An exposed β-strand edge surrounded by arginines poses two chemical problems at once. A binder must line up its backbone with the strand's hydrogen-bonding groups, and it must cover the nonpolar side chains nearby without stranding the charges around them. The target here, a Cellulomonas protein containing an elongation factor G-binding protein C-terminal treble-clef zinc-finger domain, presented such a site to a 93-residue minibinder. All structures and outcomes below came from computational prediction rather than measurement, and real binding may differ.

Target sequence: MTGPARRAAPTHPHPAADRAAGDAGSLPSTPATGVPTRPCPAPGRPDTPESESVMRPVTEPQIRASFVNCSRREAAQAVLPPDLASRDWDRLDYLGWTDPKNPRRAYVVTWLEDRPVGMVLRASDGATRRSAVCVWCEDVIATNEVSLFVAKRAGSAGRNGNTVGTLICADFACSQNARRRPTIVEAGDDAAAVVARRVAGLQERSARFVAAVAQG

Starting binder sequence: SSAEDLLSRLEAIASDDDDDSGDDNSIRTERDPDGTYTLILQMDKKGPRGEEVFRLLGVDPDEDASAEALMEALFDALSSNGAGRVPMITFNR

Folding the sequences together gives this model.
Amino acid sequence: MTGPARRAAPTHPHPAADRAAGDAGSLPSTPATGVPTRPCPAPGRPDTPESESVMRPVTEPQIRASFVNCSRREAAQAVLPPDLASRDWDRLDYLGWTDPKNPRRAYVVTWLEDRPVGMVLRASDGATRRSAVCVWCEDVIATNEVSLFVAKRAGSAGRNGNTVGTLICADFACSQNARRRPTIVEAGDDAAAVVARRVAGLQERSARFVAAVAQG
Amino acid sequence: SSAEDLLSRLEAIASDDDDDSGDDNSIRTERDPDGTYTLILQMDKKGPRGEEVFRLLGVDPDEDASAEALMEALFDALSSNGAGRVPMITFNR
Repeated sequence: MTGPARRAAPTHPHPAADRAAGDAGSLPSTPATGVPTRPCPAPGRPDTPESESVMRPVTEPQIRASFVNCSRREAAQAVLPPDLASRDWDRLDYLGWTDPKNPRRAYVVTWLEDRPVGMVLRASDGATRRSAVCVWCEDVIATNEVSLFVAKRAGSAGRNGNTVGTLICADFACSQNARRRPTIVEAGDDAAAVVARRVAGLQERSARFVAAVAQG
Repeated sequence: SSAEDLLSRLEAIASDDDDDSGDDNSIRTERDPDGTYTLILQMDKKGPRGEEVFRLLGVDPDEDASAEALMEALFDALSSNGAGRVPMITFNR
């Protein structure tokens, strides 16, 4: 039951007469054509739109090798999401999921610079019903359920009981929430700037959490 | 604002210069680059400062359960008042 994903209105008329009009959306025979499915993205920042993601696709072996705060056995036994290859990585800033066999256990993976870093989290007291605001995405319009997640620090610090906690969307939907279309009240003249700021904040705060755990 | 009061009380406990009271529990804040704060707890042992923090938050200072309960109480107080933005709390023993 996903929302329909189609170009609603038919494109402009495609009478054979205007097939060369380019509005047909395809260059005819030239192979150089099949190519530019992109009419040149607008540059938001140096070269990419504001929707640039922190995530690049990760494979199952990369995820299992990325965990910094658990044993190799725990990494091997982690239950991973089944749809990694088909996931919309271009709209994710981190990958998070709950272990389907243990609702108090969760996982987060993100890219720090040039490598994936993953971690095991424990959800406090199972399902929480807080009506608080997620501290990563800060979307006050979406009535998200948030949970306290606690991660042991990597290495000996974690073995000594040192931990880091954060209060975030229990369903790990932060990237979607940050990209929600702002209301007129929120955006005033520039909805794209609001979304860009929300996405940047999410990226900064999630990366800071992940780095804090990884530094041990 | 209750969250501002809580943070002020926590900072007052932390700013009571660490002396030779034998209590090395502490709470401090660090300002993050984006203007949020990281709250840093050093909660190793019982002592007058540690006891005051647990009492202020209404948390039983039992061993390992107290760290998670303390974080939960802090996030609950900060979130319900909407005061500052504290994206994470570290707990060190």

Residues numbered above 100 belong to the target, and all others to the binder. Initially, the binder's third strand paired with target T163 and G165, its third helix lay across L148 and L167, and D32, D34 and T36 gathered around R208. Each step was compared with the baseline, the best design up to that point.

## Step 1: E68D and D76I

Both substitutions lay in the third helix. E68 had formed salt bridges with R104 and R122 and a hydrogen bond to S124, while D76 had paired with R130. The variant ranked better and became the baseline.

D68 kept the R122 bridge and rested against V150, and I76 lay against R129. Along the helix, M71 left target residues 163–165 for V150, E72 reached L148 and F75 reached V135. Better nonpolar packing may have outweighed the lost salt bridges, though neither substitution could be credited alone.

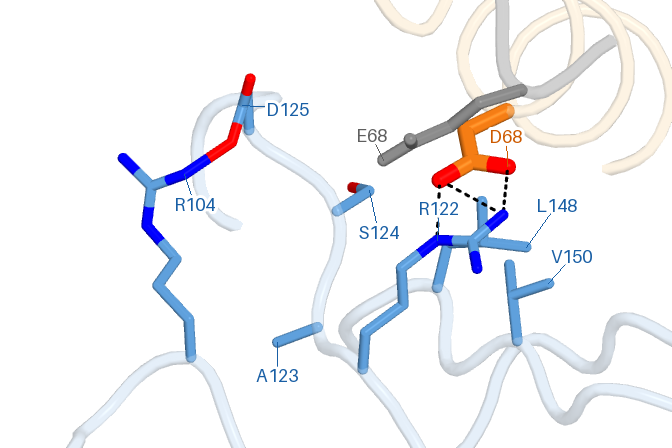
E68D near target R104, R122, S124 and V150, with the old side chain in gray, the new one in orange and target residues in blue. The close-ups each come from a single predicted structure, whose polar contacts are dashed; a bond that most other predictions lack is treated as absent in the text.

## Step 2: I89F and N92F

In the third strand, I89 had hydrogen-bonded backbone to backbone with G165, and N92 had touched N162. With both replaced by phenylalanine, the design ranked far worse.

No reliable binding arrangement emerged. Aromatic bulk may have disturbed the strand or the binder's fold, but there were no trustworthy contacts to check.

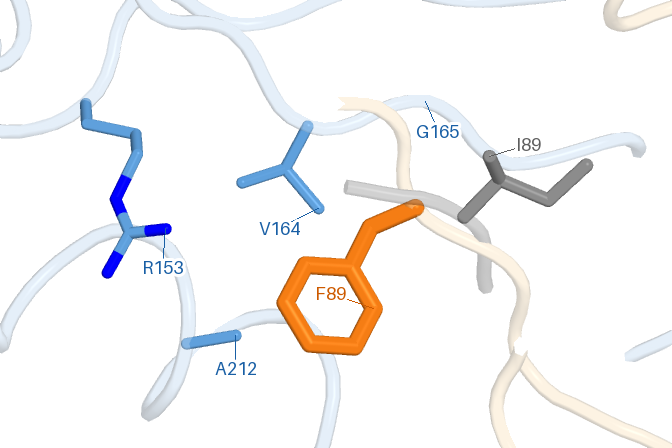
I89F with target R153, V164, G165 and A212.

## Step 3: D32E and D34N

D32, in the first strand, and D34, in the following loop, had both formed salt bridges with R208, although D34 also sat near the like-charged E204. Predicted binding was worse after these substitutions.

E32 retained its bridge but lost its packing on R208, while N34 hydrogen-bonded to E204. Relieving that repulsion apparently did not make up for a looser hold on the arginine.

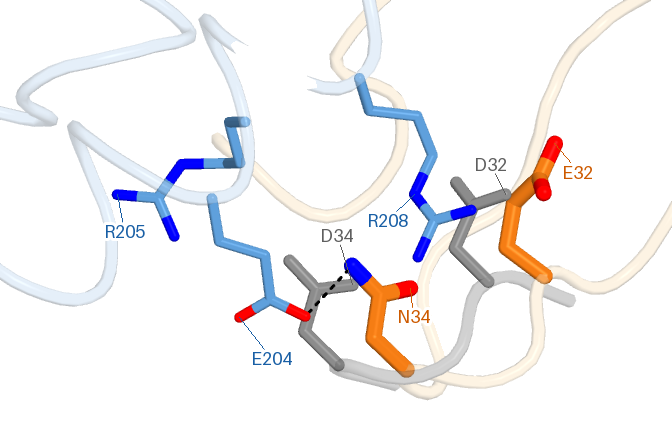
D32E and D34N beside target E204, R205 and R208.

## Step 4: R85I

R85, in the loop before the third strand, had no persistent target contact in the baseline. Isoleucine there left the ranking essentially unchanged, and the baseline stayed.

I85 only grazed E138, and binder E72 lost a salt bridge with R129. Position 85 seemed to contribute little in this design.

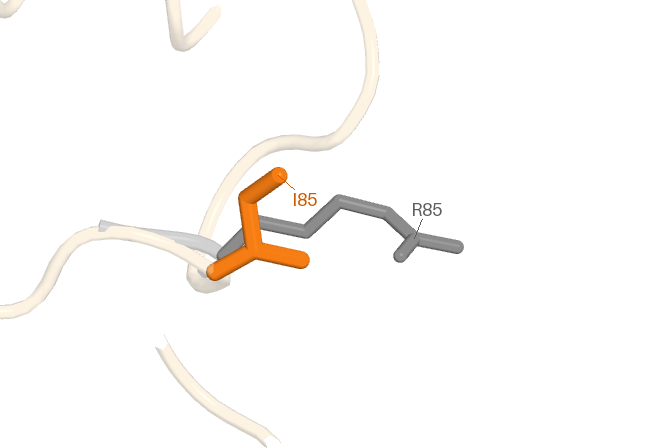
R85I, with the old binder overlaid on the new pose and no target residue near enough to draw.

## Step 5: I76L and I89A

Helix residue I76 had leaned on R129, and strand residue I89 had paired with G165. This combination ranked worse.

L76 merely brushed R130, A132 and L167, and the M71–V150 and N92–N162 contacts disappeared. A89 kept the backbone hydrogen bond, which needs no particular side chain. Still, alanine favors strands less than isoleucine does, so either substitution could have loosened the fit.

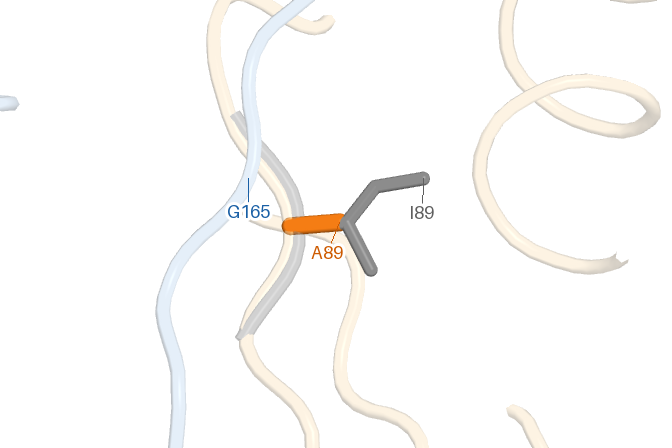
I89A opposite target G165.

## Step 6: G84K and I89T

Loop residue G84 had lightly touched E138 and R205, while I89 had supplied its backbone bond to G165. The variant was predicted to bind far worse.

K84 found no lasting partner, and T89 lost the G165 bond, only skimming T163 and V164. Helix contacts with L148 and V150 also went. Losing glycine's flexibility or isoleucine's nonpolar bulk could have unsettled the strand.

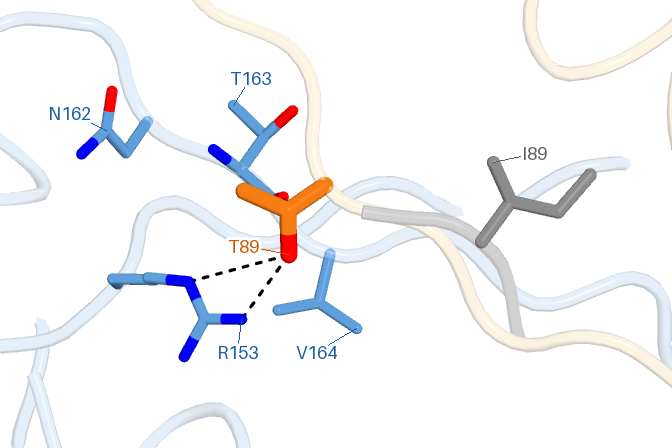
I89T near target R153, N162, T163 and V164, with the old binder overlaid on the new pose.

## Step 7: P87V

Just before the third strand, P87 had touched R205 and made a backbone hydrogen bond to T166. Valine ranked better, and this design, which also carried E68D and D76I, became the baseline.

V87 preserved both interactions and added packing against V135. Its branched, nonpolar side chain probably fitted well between V135 and the carbon chain of R205, and valine also suits an extended backbone.

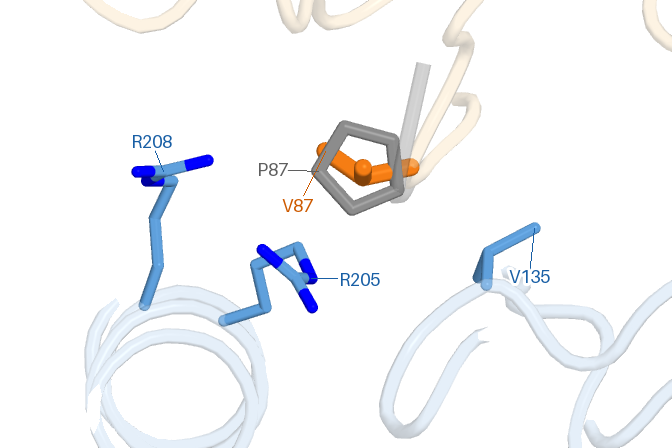
P87V among target V135, R205 and R208.

## Step 8: M88I and F91M

These strand substitutions replaced M88, which had nestled among V164, R208, F209 and A212, and F91, whose backbone had paired with T163. The result ranked far below the baseline.

M91 maintained the pairing, but I88 reached only V164 and F209, and both D68 and M71 let go of V150. A poorer fit at 88 was plausible, although the loss of the aromatic ring at 91 may also have mattered.

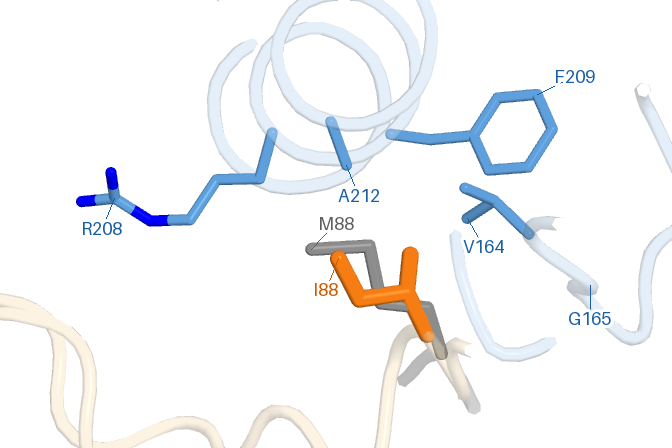
M88I facing target V164, R208, F209 and A212.

## Step 9: D68Y and V86M

Helix residue D68 had bridged to R122 and touched V150, while loop residue V86 had scarcely met V135. Predicted binding became much worse.

Y68 touched both former partners but could not form a salt bridge. M86 reached V164, R208 and F209, the surface used by M88, while the V87–V135 and R93–G161 contacts were lost. The missing charge or crowding near M88 may have outweighed the added packing.

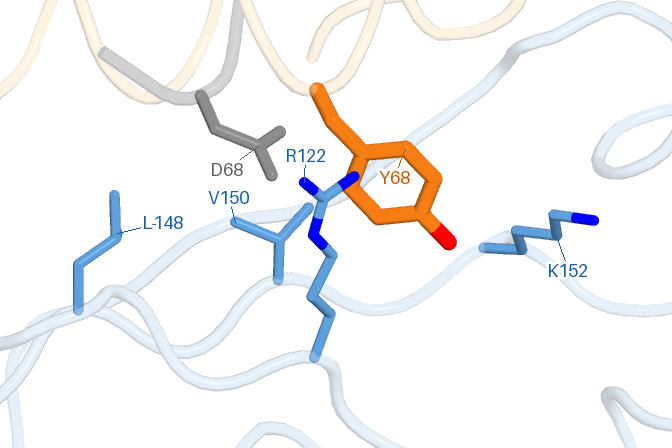
D68Y beside target R122, L148, V150 and K152.

## Step 10: T90N and F91N

Within the paired strand, T90 had rested on V164 and F91 had backbone-bonded to T163. The double asparagine variant ranked far worse.

The binder shifted, leaving N90 against N162 and N91 without the T163 bond. The D32 packing, D34 salt bridge and T36 hydrogen bond to R208 all vanished. Asparagine is a poor strand former, so two in succession likely weakened the pairing that positioned the binder.

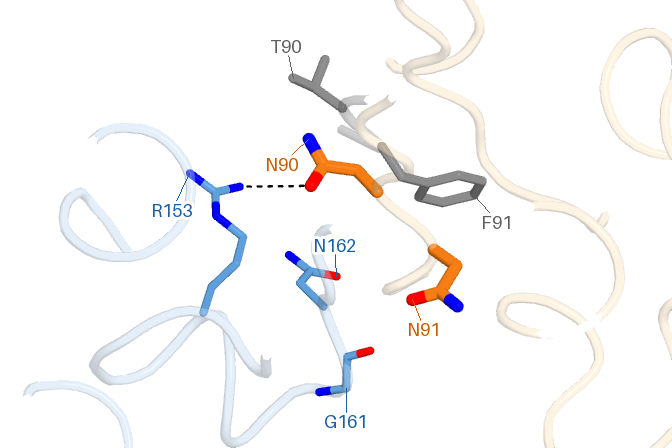
T90N and F91N near target R153, G161 and N162, with the old binder overlaid on the new pose.

## Step 11: I76T and R85A

I76 had packed against R129. In the current baseline, R85 had formed a salt bridge with E138 while lying near the positive R205. Shrinking both side chains gave a far worse ranking.

The prediction settled on no dependable pose. Reduced helix packing and the missing bridge were possible causes that could not be separated.

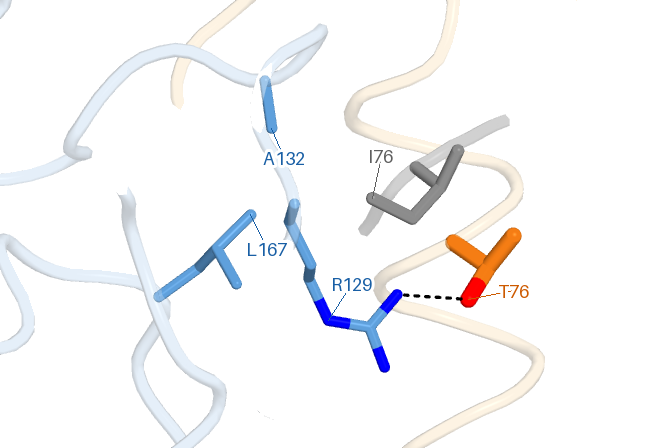
I76T with target R129, A132 and L167.

## Step 12: D32S and R85I

Each old residue had made a salt bridge, D32 with R208 and R85 with E138. The pair of substitutions was predicted to bind far worse.

S32 offered R208 only a hydrogen bond, and I85 just brushed V135. V87 lost its hold on V135 and T166, and D68 left V150. The earlier tolerance of R85I cast suspicion on D32S, but R85 had lacked its bridge in that baseline, so the comparison was imperfect.

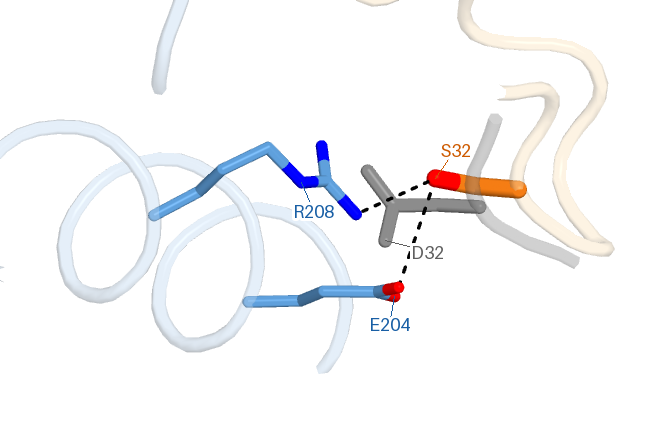
D32S near target E204 and R208, with the old binder overlaid on the new pose.

## Step 13: V86Y and I89L

V86 had made glancing contact with V135, and I89 had paired with G165. Ranking fell sharply with these substitutions.

No credible pose was found, so contacts offered no explanation. Every variant that replaced I89 had ranked worse, hinting at a role in supporting the strand, but each had carried a second substitution.

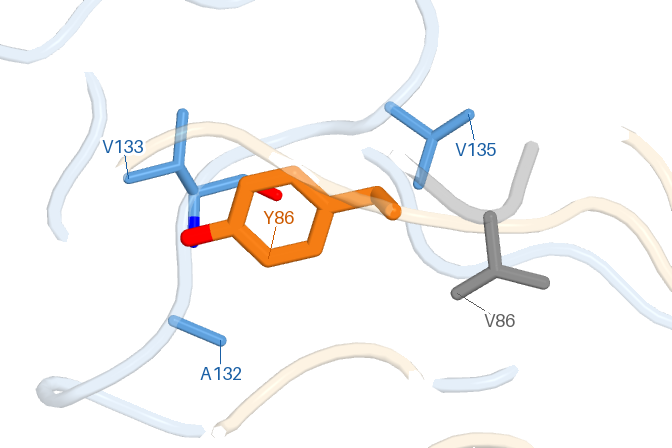
V86Y with target A132, V133 and V135.

## Step 14: M88I

This time the methionine touching V164, R208, F209 and A212 was replaced on its own. The design ranked far worse.

I88 again reached only V164 and F209, and the D34–R208 bridge and V87–V135 contact were lost. M88I was thus sufficient for a large decline, perhaps because branching next to the backbone fitted poorly where flexible methionine had lain.

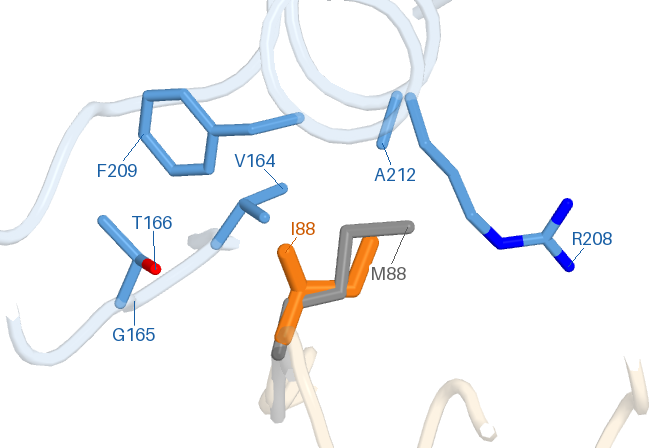
M88I against target V164, G165, R208, F209 and A212.

## Step 15: M88N

The same methionine, with the same partners, gave way to a small polar residue. The variant ranked about level with the baseline, which was retained.

Like isoleucine, N88 touched only V164 and F209, while the F75–V135 and V87–R205 contacts lapsed. Losing R208 and A212 therefore could not by itself explain the isoleucine result. Shape seemed to matter more than hydrophobicity, since asparagine, like methionine, has no branch at its β-carbon.

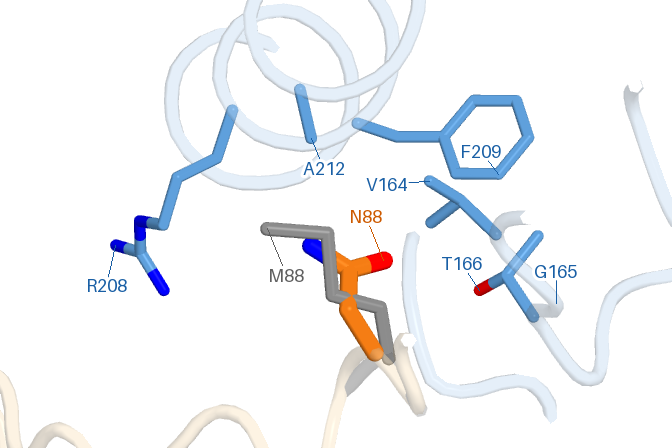
M88N against target V164, G165, R208, F209 and A212.

## Step 16: A69S

A69, in the third helix, had no regular contact with the target. The serine variant was predicted to bind worse.

S69 made none either, so the interface did not explain the decline. Serine's weaker preference for helices might have been responsible.

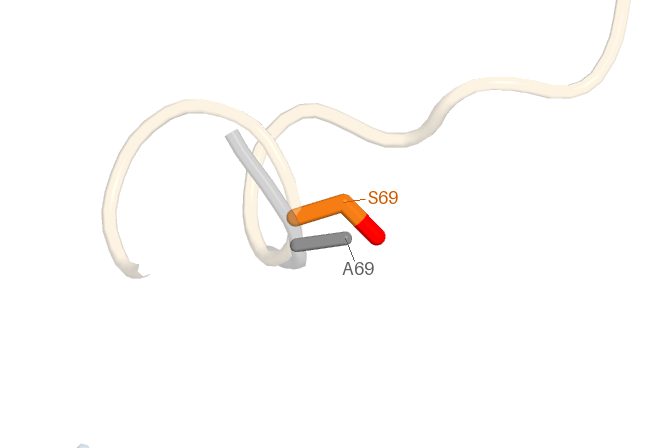
A69S, with no target residue close enough to be shown.

## Step 17: T36E and I76Y

T36, in the second strand, had hydrogen-bonded to R208, and I76 had lain against R129. The ranking hardly moved, and neither substitution was carried forward.

E36 formed a salt bridge with R205 but approached the like-charged E138. Y76 spread over R130, A132 and L167, and E72 gained a hydrogen bond to S124. These gains may have been offset by losing the D32 packing and D34 bridge on R208, along with the V87–R205 contact.

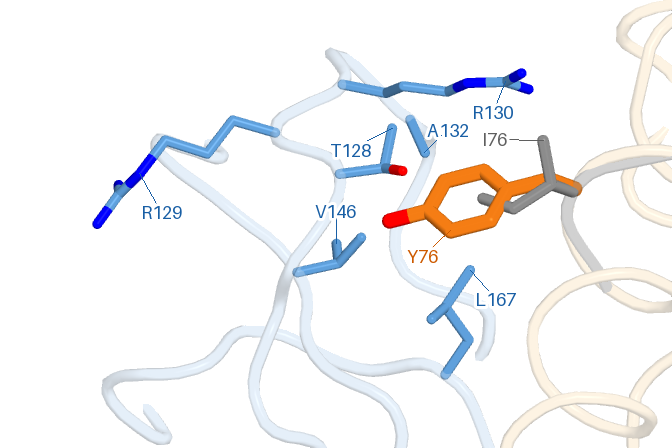
I76Y near target R129, R130, A132 and L167.

## Step 18: V87I and M88R

V87 had packed on V135 and R205 and backbone-bonded to T166, while M88 had touched V164, R208, F209 and A212. This variant ranked far worse.

I87 kept the backbone bond but exchanged V135 for R208. R88 reached V164, F209 and A212 yet brought a positive charge close to R208, and the D68–V150 and T90–V164 contacts disappeared. Repulsion was a likely contributor, though V87I may have shared the cost.

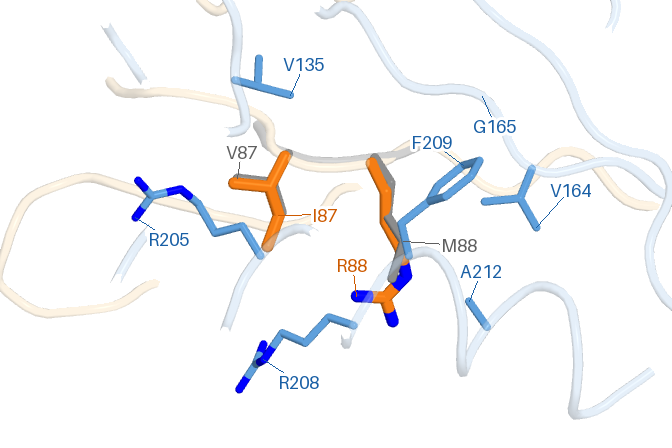
V87I and M88R among target V135, V164, R205, R208 and F209.

## What the target wanted from a binder

The best design came from step 7 and carried E68D, D76I and P87V. It ranked better than the start and had a confidently predicted interface.

Final binder sequence: SSAEDLLSRLEAIASDDDDDSGDDNSIRTERDPDGTYTLILQMDKKGPRGEEVFRLLGVDPDEDASADALMEALFIALSSNGAGRVVMITFNR

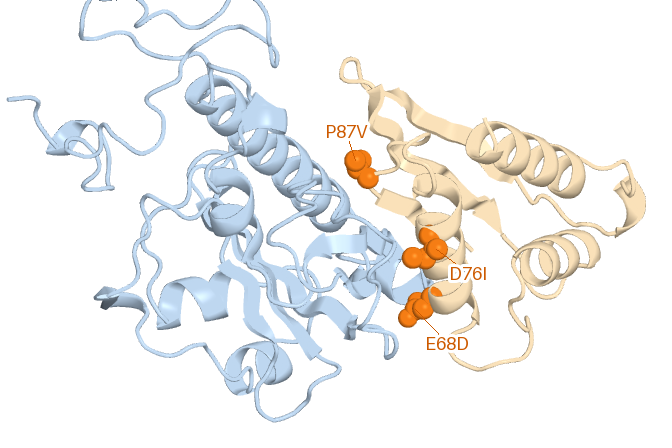
The final complex, with the target in pale blue, the binder in pale orange and the substituted side chains as orange spheres.

The predictions favored an intact strand pairing, with binder I89 and F91 opposite target G165 and T163, T90 against V164, and valine at 87 reaching V135. Position 88, facing V164 and F209, accepted methionine or asparagine. On the helix, they favored the combination of a short acid at 68 for R122 and isoleucine at 76 against R129, with M71 and F75 covering the nonpolar patch of V135, L148, V150 and L167. Aspartates at 32 and 34 suited R208.

The clearest substitutions to avoid were isoleucine at 88 and serine at 69, each unfavorable alone. With less certainty, because the changes came in pairs, the predictions also disfavored replacing I89, placing asparagines at 90 and 91, enlarging V86, removing the acids at 32 or 68, and putting a positive charge beside the target's R208.